The target is a probable carbonic anhydrase from Methanocaldococcus jannaschii: MISKNVRIAKGAVIVGDVTIGDYSSVWYNAVIRGDVDKIIIGNYSNIQDCCVVHCSKGYPTIIGDYVSIGHGAVIHGCRIEDNVLVGMNATILNGAKIGENCIIGANALVTQNKEIPPNSLVLGVPGRVVRELTEEEIKSIKENALRYVKLSETLESYK

The starting design is an 80-residue minibinder: GLEEYFSEEELKEIEAFEKAFLKAVKEGRFEEAREIYIKFSIAMFLGKGMSEEQEDAFAKYMGELLNKNPEIIKVFVPPQ

The predicted pose of the binder on its target:
Amino acid sequence: MISKNVRIAKGAVIVGDVTIGDYSSVWYNAVIRGDVDKIIIGNYSNIQDCCVVHCSKGYPTIIGDYVSIGHGAVIHGCRIEDNVLVGMNATILNGAKIGENCIIGANALVTQNKEIPPNSLVLGVPGRVVRELTEEEIKSIKENALRYVKLSETLESYK
Amino acid sequence: GLEEYFSEEELKEIEAFEKAFLKAVKEGRFEEAREIYIKFSIAMFLGKGMSEEQEDAFAKYMGELLNKNPEIIKVFVPPQ
């Protein structure tokens, strides 16, 4: 079920078993394909330009609230808890679990079945926790998600 | 430190990375700094097949570098 107040940009493709919660947005040319398992996206989250959100059988993709998925990221069969920022062009693979209040740095690769504890900054290829986030950094994740809610007001509502 | 886990040649590569990376950060060239970091990560850790202990040592070093140079966060979380 996709909520009526979800905003969807031109060129976005959403097919299959996909749930998207209130005030979330899907941006230009993103593809969300729940054809081999389900995809669940929470509230106040954004899937930015050219992202791929997919899954494998037995590996649903579950994305929480206040999550920002940066331009060109690939989110594939993983669980992302609330208040996470996934940097542009990052890749998160099957079975990975990203704890709440994390930042996954631009271009990072989170490998299969990797578990990232809450409040972490993850960088690199392959991704490693380099330190904990500060309170200000954690706050900034939610502020960014809310900024995207505002930005998305220029997009069409889901029917 | 890093000397416990990396060869003299590898330490020189890390030093070269640090100099180039920090210069770009200090001059506000955050996109260039990101390219330096990603190229180095790929070459050092995927290309050479580093051990888990070497990867952890480098991650600690990066954490310390971030603590000393807070603007590094702008490399990985640019304004949107």

The target site combines hydrophobic strand residues (Leu85, Leu121, Leu123, Val130), a loop bearing Gly124 and Val125, positively charged Arg128, and a helix presenting Arg147 and Tyr148. The binder meets it with helices 2, 3 and 4 and its tail.

All structures and binding effects here are computed predictions, not measurements. Each round mutates the template, meaning the best binder so far.

## Round 1

What happens to modelled affinity with tyrosine in place of both Ile42 and Met62, and isoleucine in place of Leu66? In helix 3, Met62 rests on target Val130 and Leu66 grazes the same patch; Ile42, in helix 2, brushes target Val125.

Predicted affinity decreases. No reliable pose emerges, so the cause is uncertain, though two bulky tyrosines may crowd the interface.

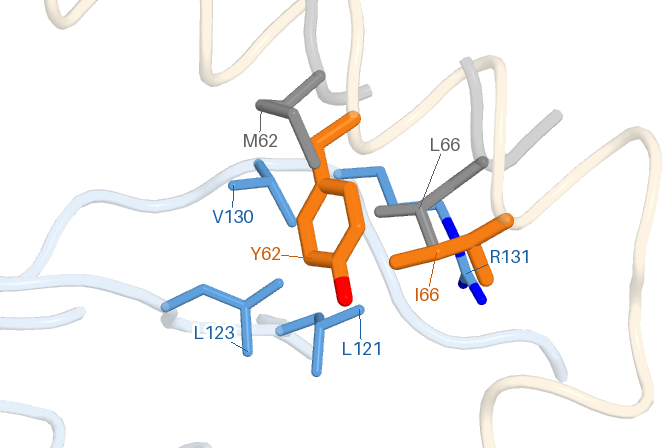
Isoleucine in place of Leu66 and tyrosine in place of Met62, with old side chains gray, new ones orange, and target Leu121, Leu123, Val130 and Arg131 blue. Only one of the repeated predictions is pictured each time, with dashes for its possible hydrogen bonds; a bond that most other predictions lack is treated as absent in the text.

## Round 2

Which is predicted to bind more strongly, the template or a variant with arginine in place of Ile38, asparagine in place of Ser41 and threonine in place of Gln80? In helix 2, Ile38 lies against target Asn107 and Ser41 skims target Gly124 and Val125. Terminal Gln80 hydrogen-bonds to target Arg147 and Tyr148.

The variant is predicted to be stronger and becomes the template. Thr80 nestles against target His71 and Tyr148, hydrogen-bonding to the latter, while Arg38 and Asn41 make only light contact. Short, branched threonine may fit this recess better, though the round cannot separate the mutations.

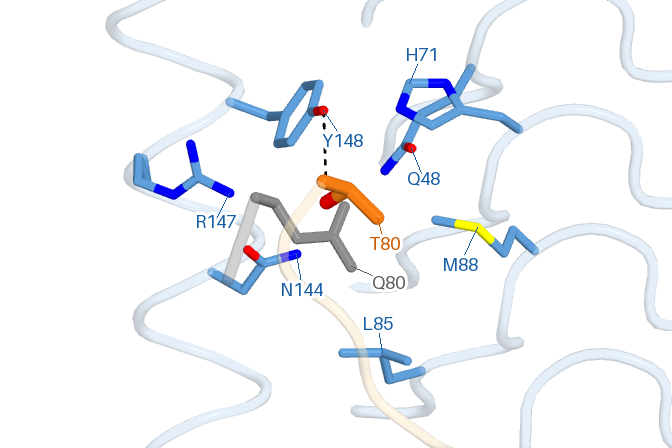
Threonine in place of Gln80, near target His71, Arg147 and Tyr148.

## Round 3

Is valine in place of Lys39 predicted to give tighter binding, and so worth synthesizing? This helix 2 lysine has no lasting target contact.

Probably not; modelled binding looks unchanged, and the template stays. Valine also makes no stable contact, which likely explains the indifference.

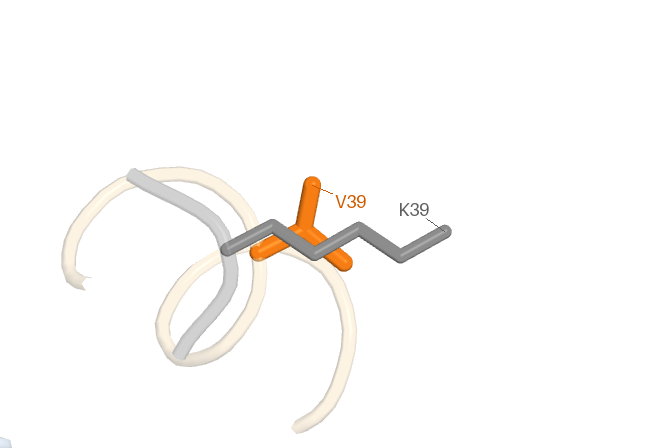
Valine in place of Lys39, with no target residue close enough to draw.

## Round 4

Does target engagement benefit from isoleucine in place of Arg38, asparagine in place of Gly49 and glutamine in place of Thr80? Arg38 grazes target Asn107, loop residue Gly49 has no steady partner, and Thr80 engages target His71 and Tyr148.

No, the combination is predicted to be detrimental and is dropped. Ile38 regains its packing on target Asn107, but Gln80 leans on target Arg147 instead of His71 and Tyr148. Losing threonine's contacts is a plausible cause.

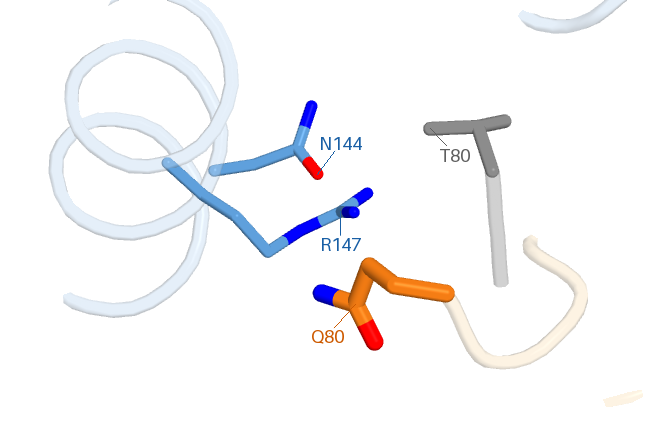
Glutamine in place of Thr80, near target Asn144 and Arg147, with the old binder laid onto the new pose.

## Round 5

How does phenylalanine in place of Arg38 alter recognition of the target? The arginine only just reaches target Asn107.

Predicted recognition is about the same, so Arg38 stays. The ring settles against target Asn107, Gly124 and Val125, suggesting that extra packing from this position adds little.

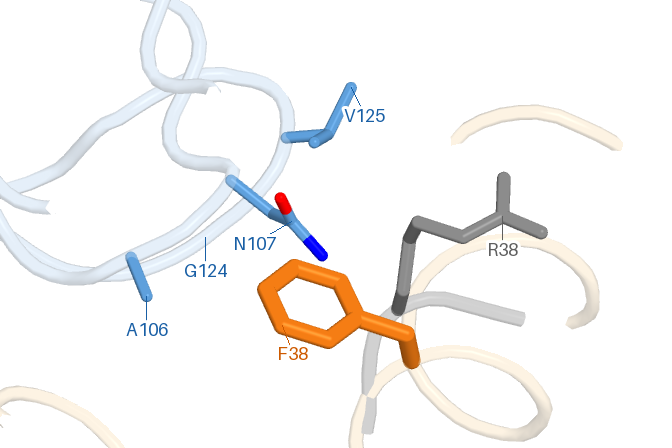
Phenylalanine in place of Arg38, beside target Ala106, Asn107, Gly124 and Val125.

## Round 6

What is the binding outcome of threonine in place of Asn41 and glutamine in place of both Glu52 and Thr80? Asn41 skims target Gly124 and Val125, Glu52 in helix 3 brushes target Arg128, and Thr80 meets target His71 and Tyr148.

Computed binding is impaired, and the template stands. The pose is too uncertain to supply a reason, although round 4 also removes Thr80 and fares worse.

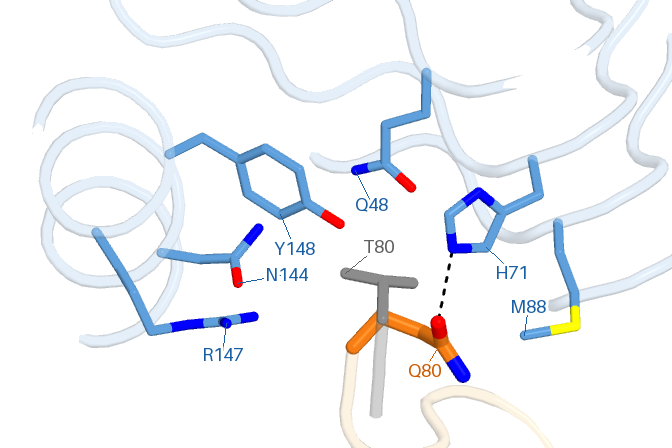
Glutamine in place of Thr80, with target His71, Arg147 and Tyr148.

## Round 7

What effect does lysine in place of Met50 have on computed affinity? This loop methionine makes no sustained target contact.

Predicted affinity increases, and Lys50 joins the template. The lysine has no steady partner either, so contacts do not explain the gain. A charged side chain may simply suit this loop better than a greasy one.

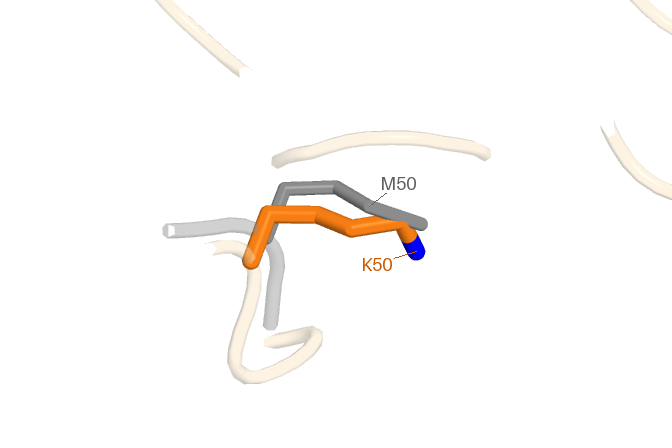
Lysine in place of Met50, with no target residue near enough to show.

## Round 8

How does a variant with proline in place of Leu46, aspartate in place of Glu52 and lysine in place of Glu64 rank against the template? Loop residue Leu46 rests on target Val125. In helix 3, Glu52 grazes target Arg128 and Glu64 has no regular contact.

The variant is predicted to bind far more strongly and becomes the template. Pro46 keeps the contact with target Val125, and Asp52 forms a salt bridge with target Arg128. Binder Asn41 now hydrogen-bonds to the backbone of target Val125, and binder Leu66 packs against target Leu121. Proline may stiffen the loop and help seat its neighbours, but no mutation is isolated here.

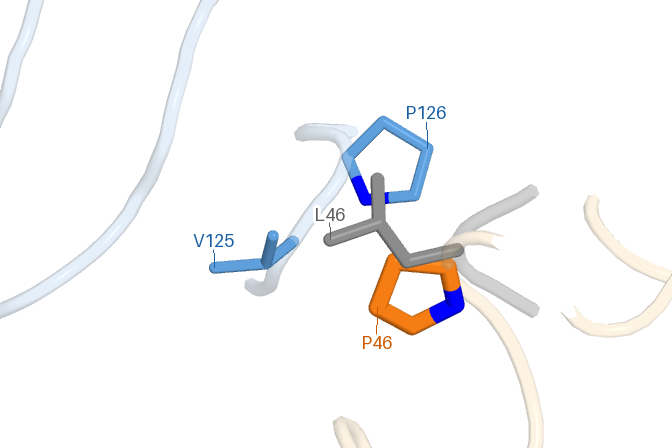
Proline in place of Leu46, beside target Val125 and Pro126.

## Round 9

Is tighter binding predicted for a variant with phenylalanine in place of both Ile14 and Asn41, and glutamine in place of Pro46? Ile14, in helix 1, lacks steady target contact. Asn41 and Pro46 both rest on target Val125, with Asn41 also bonding to its backbone.

No, it is expected to bind far worse, and no dependable pose is found. Phenylalanine cannot supply asparagine's side-chain hydrogen bond and glutamine lacks proline's rigidity; either could matter, as could a disturbed fold around position 14.

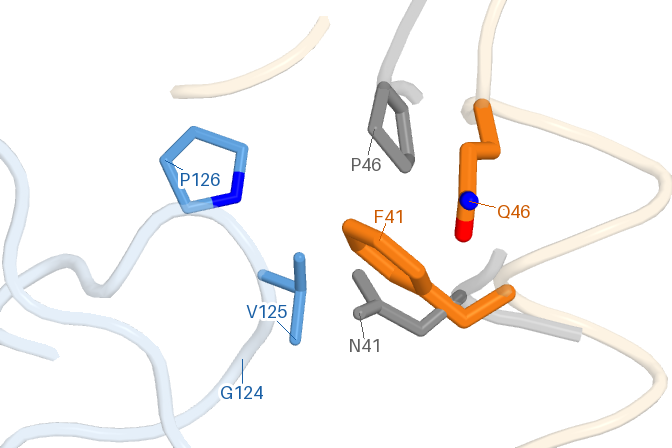
Phenylalanine in place of Asn41 and glutamine in place of Pro46, near target Gly124, Val125 and Pro126.

## Round 10

Can glutamine in place of Thr80, on its own, be regarded as beneficial? Threonine sits against target His71 and Tyr148 and hydrogen-bonds to the tyrosine.

No, it is modelled as detrimental, so Thr80 stays. Glutamine hydrogen-bonds to target Gln48 and Arg147 and touches target Leu85, but gives up threonine's partners. This single mutation supports the idea that a compact polar residue fits best here.

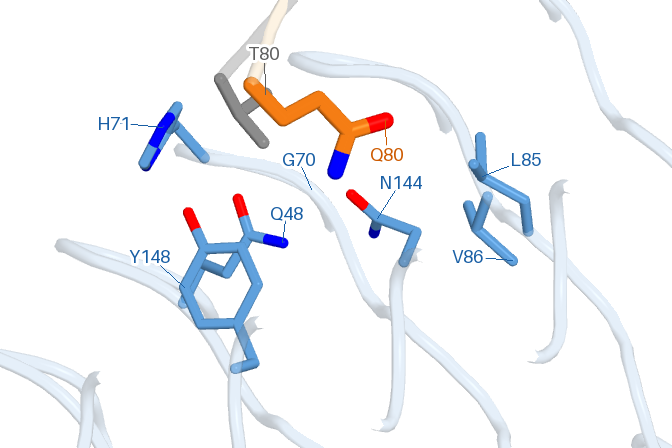
Glutamine in place of Thr80, among target Gln48, His71, Leu85 and Tyr148.

## Round 11

How does recognition respond to glutamate in place of Asp52? The aspartate forms a salt bridge with target Arg128.

Predicted recognition is essentially unchanged, and Asp52 is kept. The longer glutamate only brushes the arginine, so this bridge seems dispensable, and the gain in round 8 probably owes more to the other mutations.

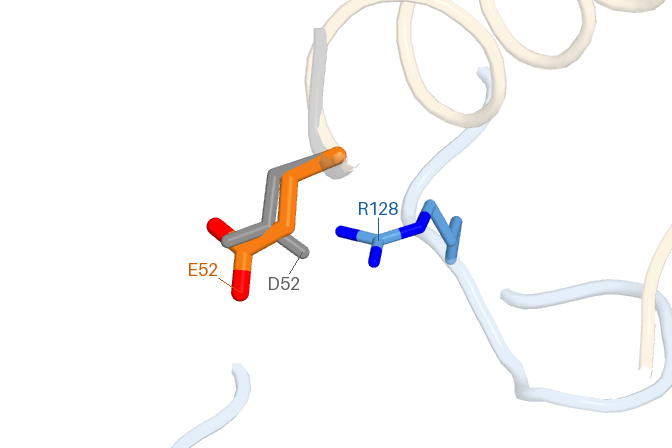
Glutamate in place of Asp52, next to target Arg128.

## Round 12

What becomes of binding with tyrosine in place of Asp56? This helix 3 aspartate also pairs with target Arg128.

Modelled binding is impaired, and the mutation is discarded. Tyrosine finds no stable contact, and target Arg128 also loses its bridge to binder Asp52 and its packing with binder Glu55. Asp56 may hold the arginine where the neighbouring acids can reach it.

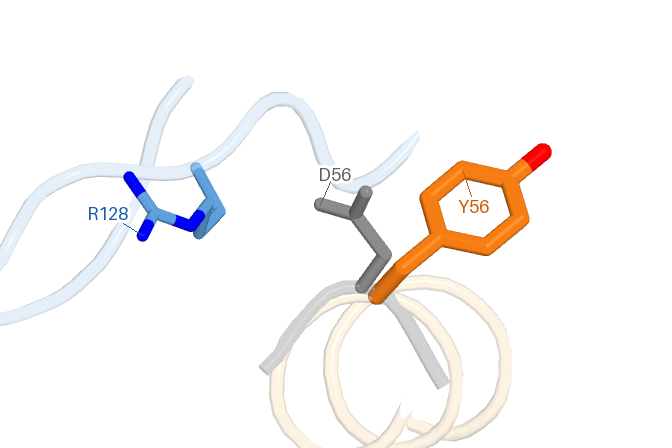
Tyrosine in place of Asp56, next to target Arg128.

## Round 13

How is modelled affinity affected by tryptophan in place of Tyr37? This helix 2 tyrosine lies against target Gly124.

There is no discernible effect on predicted affinity, so Tyr37 remains. The larger ring adds contact with target Leu123, while binder Leu66 loses its packing on target Leu121. Either flat ring seems able to cover the glycine.

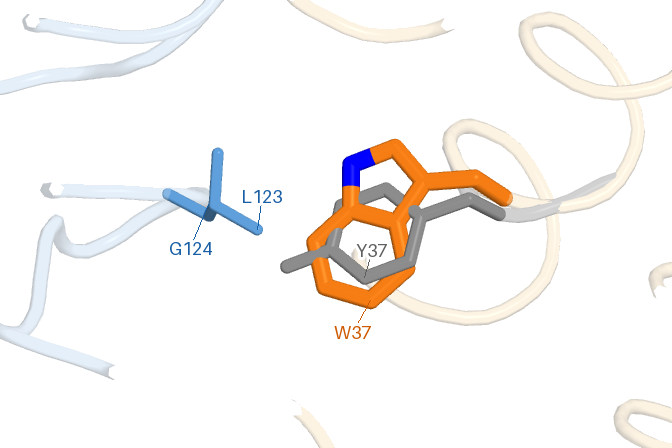
Tryptophan in place of Tyr37, beside target Leu123 and Gly124.

## Round 14

Which is expected to bind more strongly, the template or a variant with glutamine in place of Asp52? The template's aspartate is paired with target Arg128.

Neither; they look equivalent in the prediction, and the template is retained. Neutral glutamine scarcely reaches the arginine, again suggesting that a salt bridge from position 52 is optional.

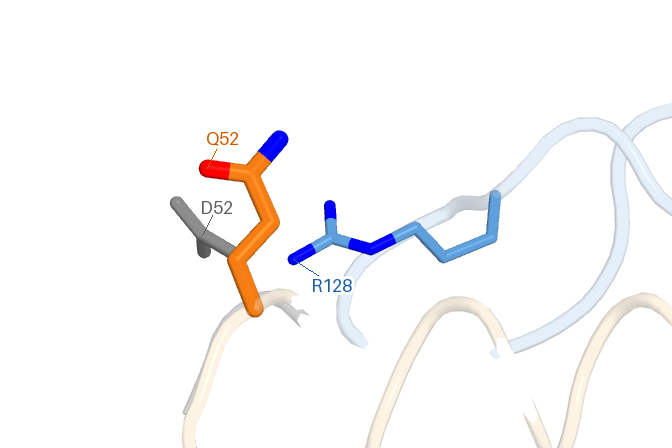
Glutamine in place of Asp52, next to target Arg128.

## Round 15

Judged by predicted binding, does a variant with leucine in place of Asn41, glutamine in place of Pro46 and glutamate in place of Asp52 merit synthesis? Asn41 and Pro46 meet the target loop at Val125, and Asp52 bridges to target Arg128.

No, predicted binding is far worse. Leu41 loses the backbone hydrogen bond and Gln46 has no lasting contact. Glu52 pairs with target Arg128, but binder Asp56 no longer does. Since Glu52 alone is neutral, the damage likely comes from position 41, 46 or both.

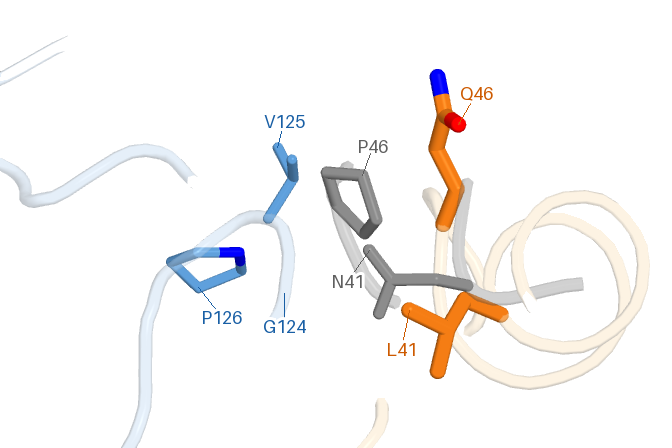
Leucine in place of Asn41 and glutamine in place of Pro46, near target Gly124, Val125 and Pro126.

## Round 16

Is engagement helped by glutamate in place of Asp56, leucine in place of Met62 and tyrosine in place of Leu66? These helix 3 residues contact target Arg128, Val130 and Leu121, respectively.

No, the set is predicted to be severely detrimental and is dropped. Without a trustworthy pose, the cause stays open: tyrosine may crowd the hydrophobic patch, or the longer acid may misplace its charge.

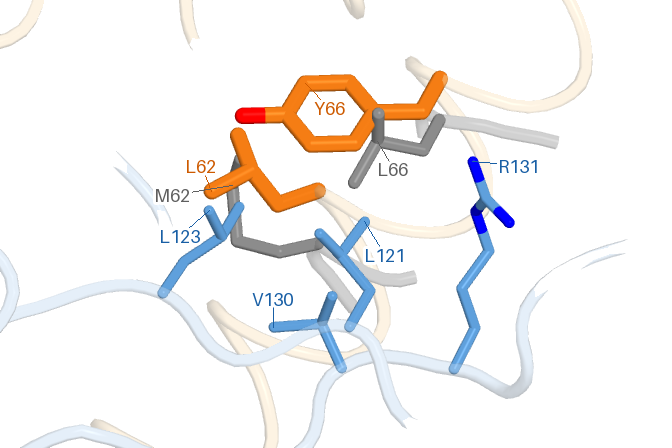
Tyrosine in place of Leu66 and leucine in place of Met62, facing target Leu121, Leu123, Val130 and Arg131.

## Round 17

How does binding fare with serine in place of Asn41 and glutamine in place of both Asp52 and Thr80? On the target, Asn41 engages Gly124 and Val125, Asp52 meets Arg128, and Thr80 touches His71 and Tyr148.

Computed binding is greatly impaired, and the template stands. Ser41 keeps the hydrogen bond to target Val125 but loses the packing. Gln80 hydrogen-bonds to target Gln48, Arg147 and Tyr148 without threonine's close fit, and binder Asp56 loses its salt bridge. The drop exceeds that for Gln80 alone, so several losses probably compound.

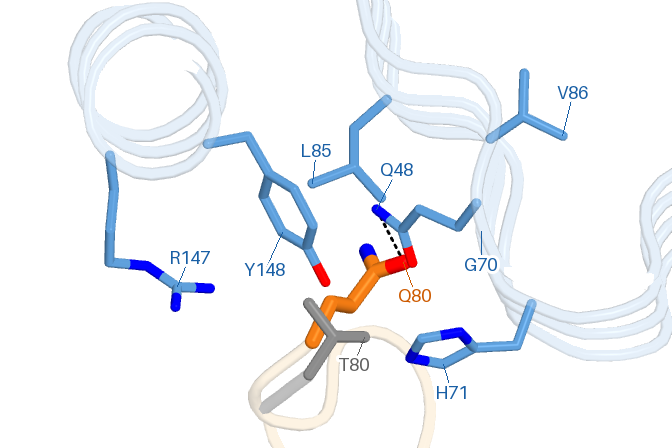
Glutamine in place of Thr80, among target Gln48, His71, Arg147 and Tyr148.

## What the target wants

The best design comes from round 8 and is predicted to bind far better than the start. It carries forward Arg38, Asn41, Pro46, Lys50, Asp52, Lys64 and Thr80: GLEEYFSEEELKEIEAFEKAFLKAVKEGRFEEAREIYRKFNIAMFPGKGKSDEQEDAFAKYMGKLLNKNPEIIKVFVPPT

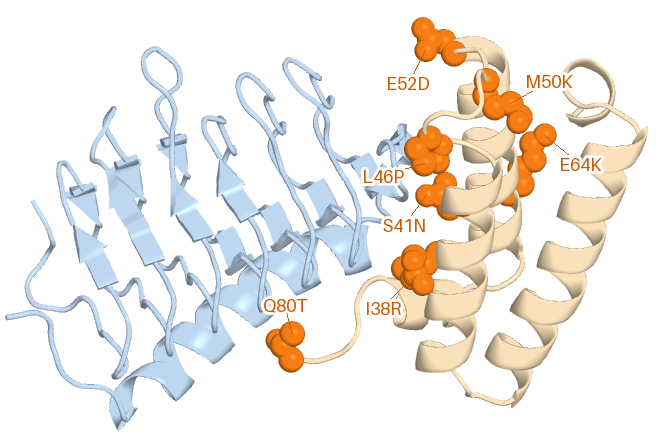
The final complex, with the target pale blue, the binder pale orange and side chains that differ from the start as orange spheres.

The predictions favor compact, polar threonine at binder position 80, against target His71 and Tyr148, and aspartate at 56, which joins binder Glu55 around target Arg128. At the target's Val125 loop they favor binder Asn41, which both packs and hydrogen-bonds, together with rigid Pro46, though neither is tested alone. Away from the contacts, they prefer lysine to methionine at 50.

Binder Ala59, Met62, Leu66, Ile73, Phe76 and Val77 cover the target's hydrophobic strand residues, so nonpolar side chains seem suited there. Binder positions 37, 38, 39 and 52 tolerate the single mutations tried, without predicted gain. The predictions argue against glutamine at 80, tyrosine at 56, combinations that replace both Asn41 and Pro46, and combinations that bring tyrosine to 62 or 66.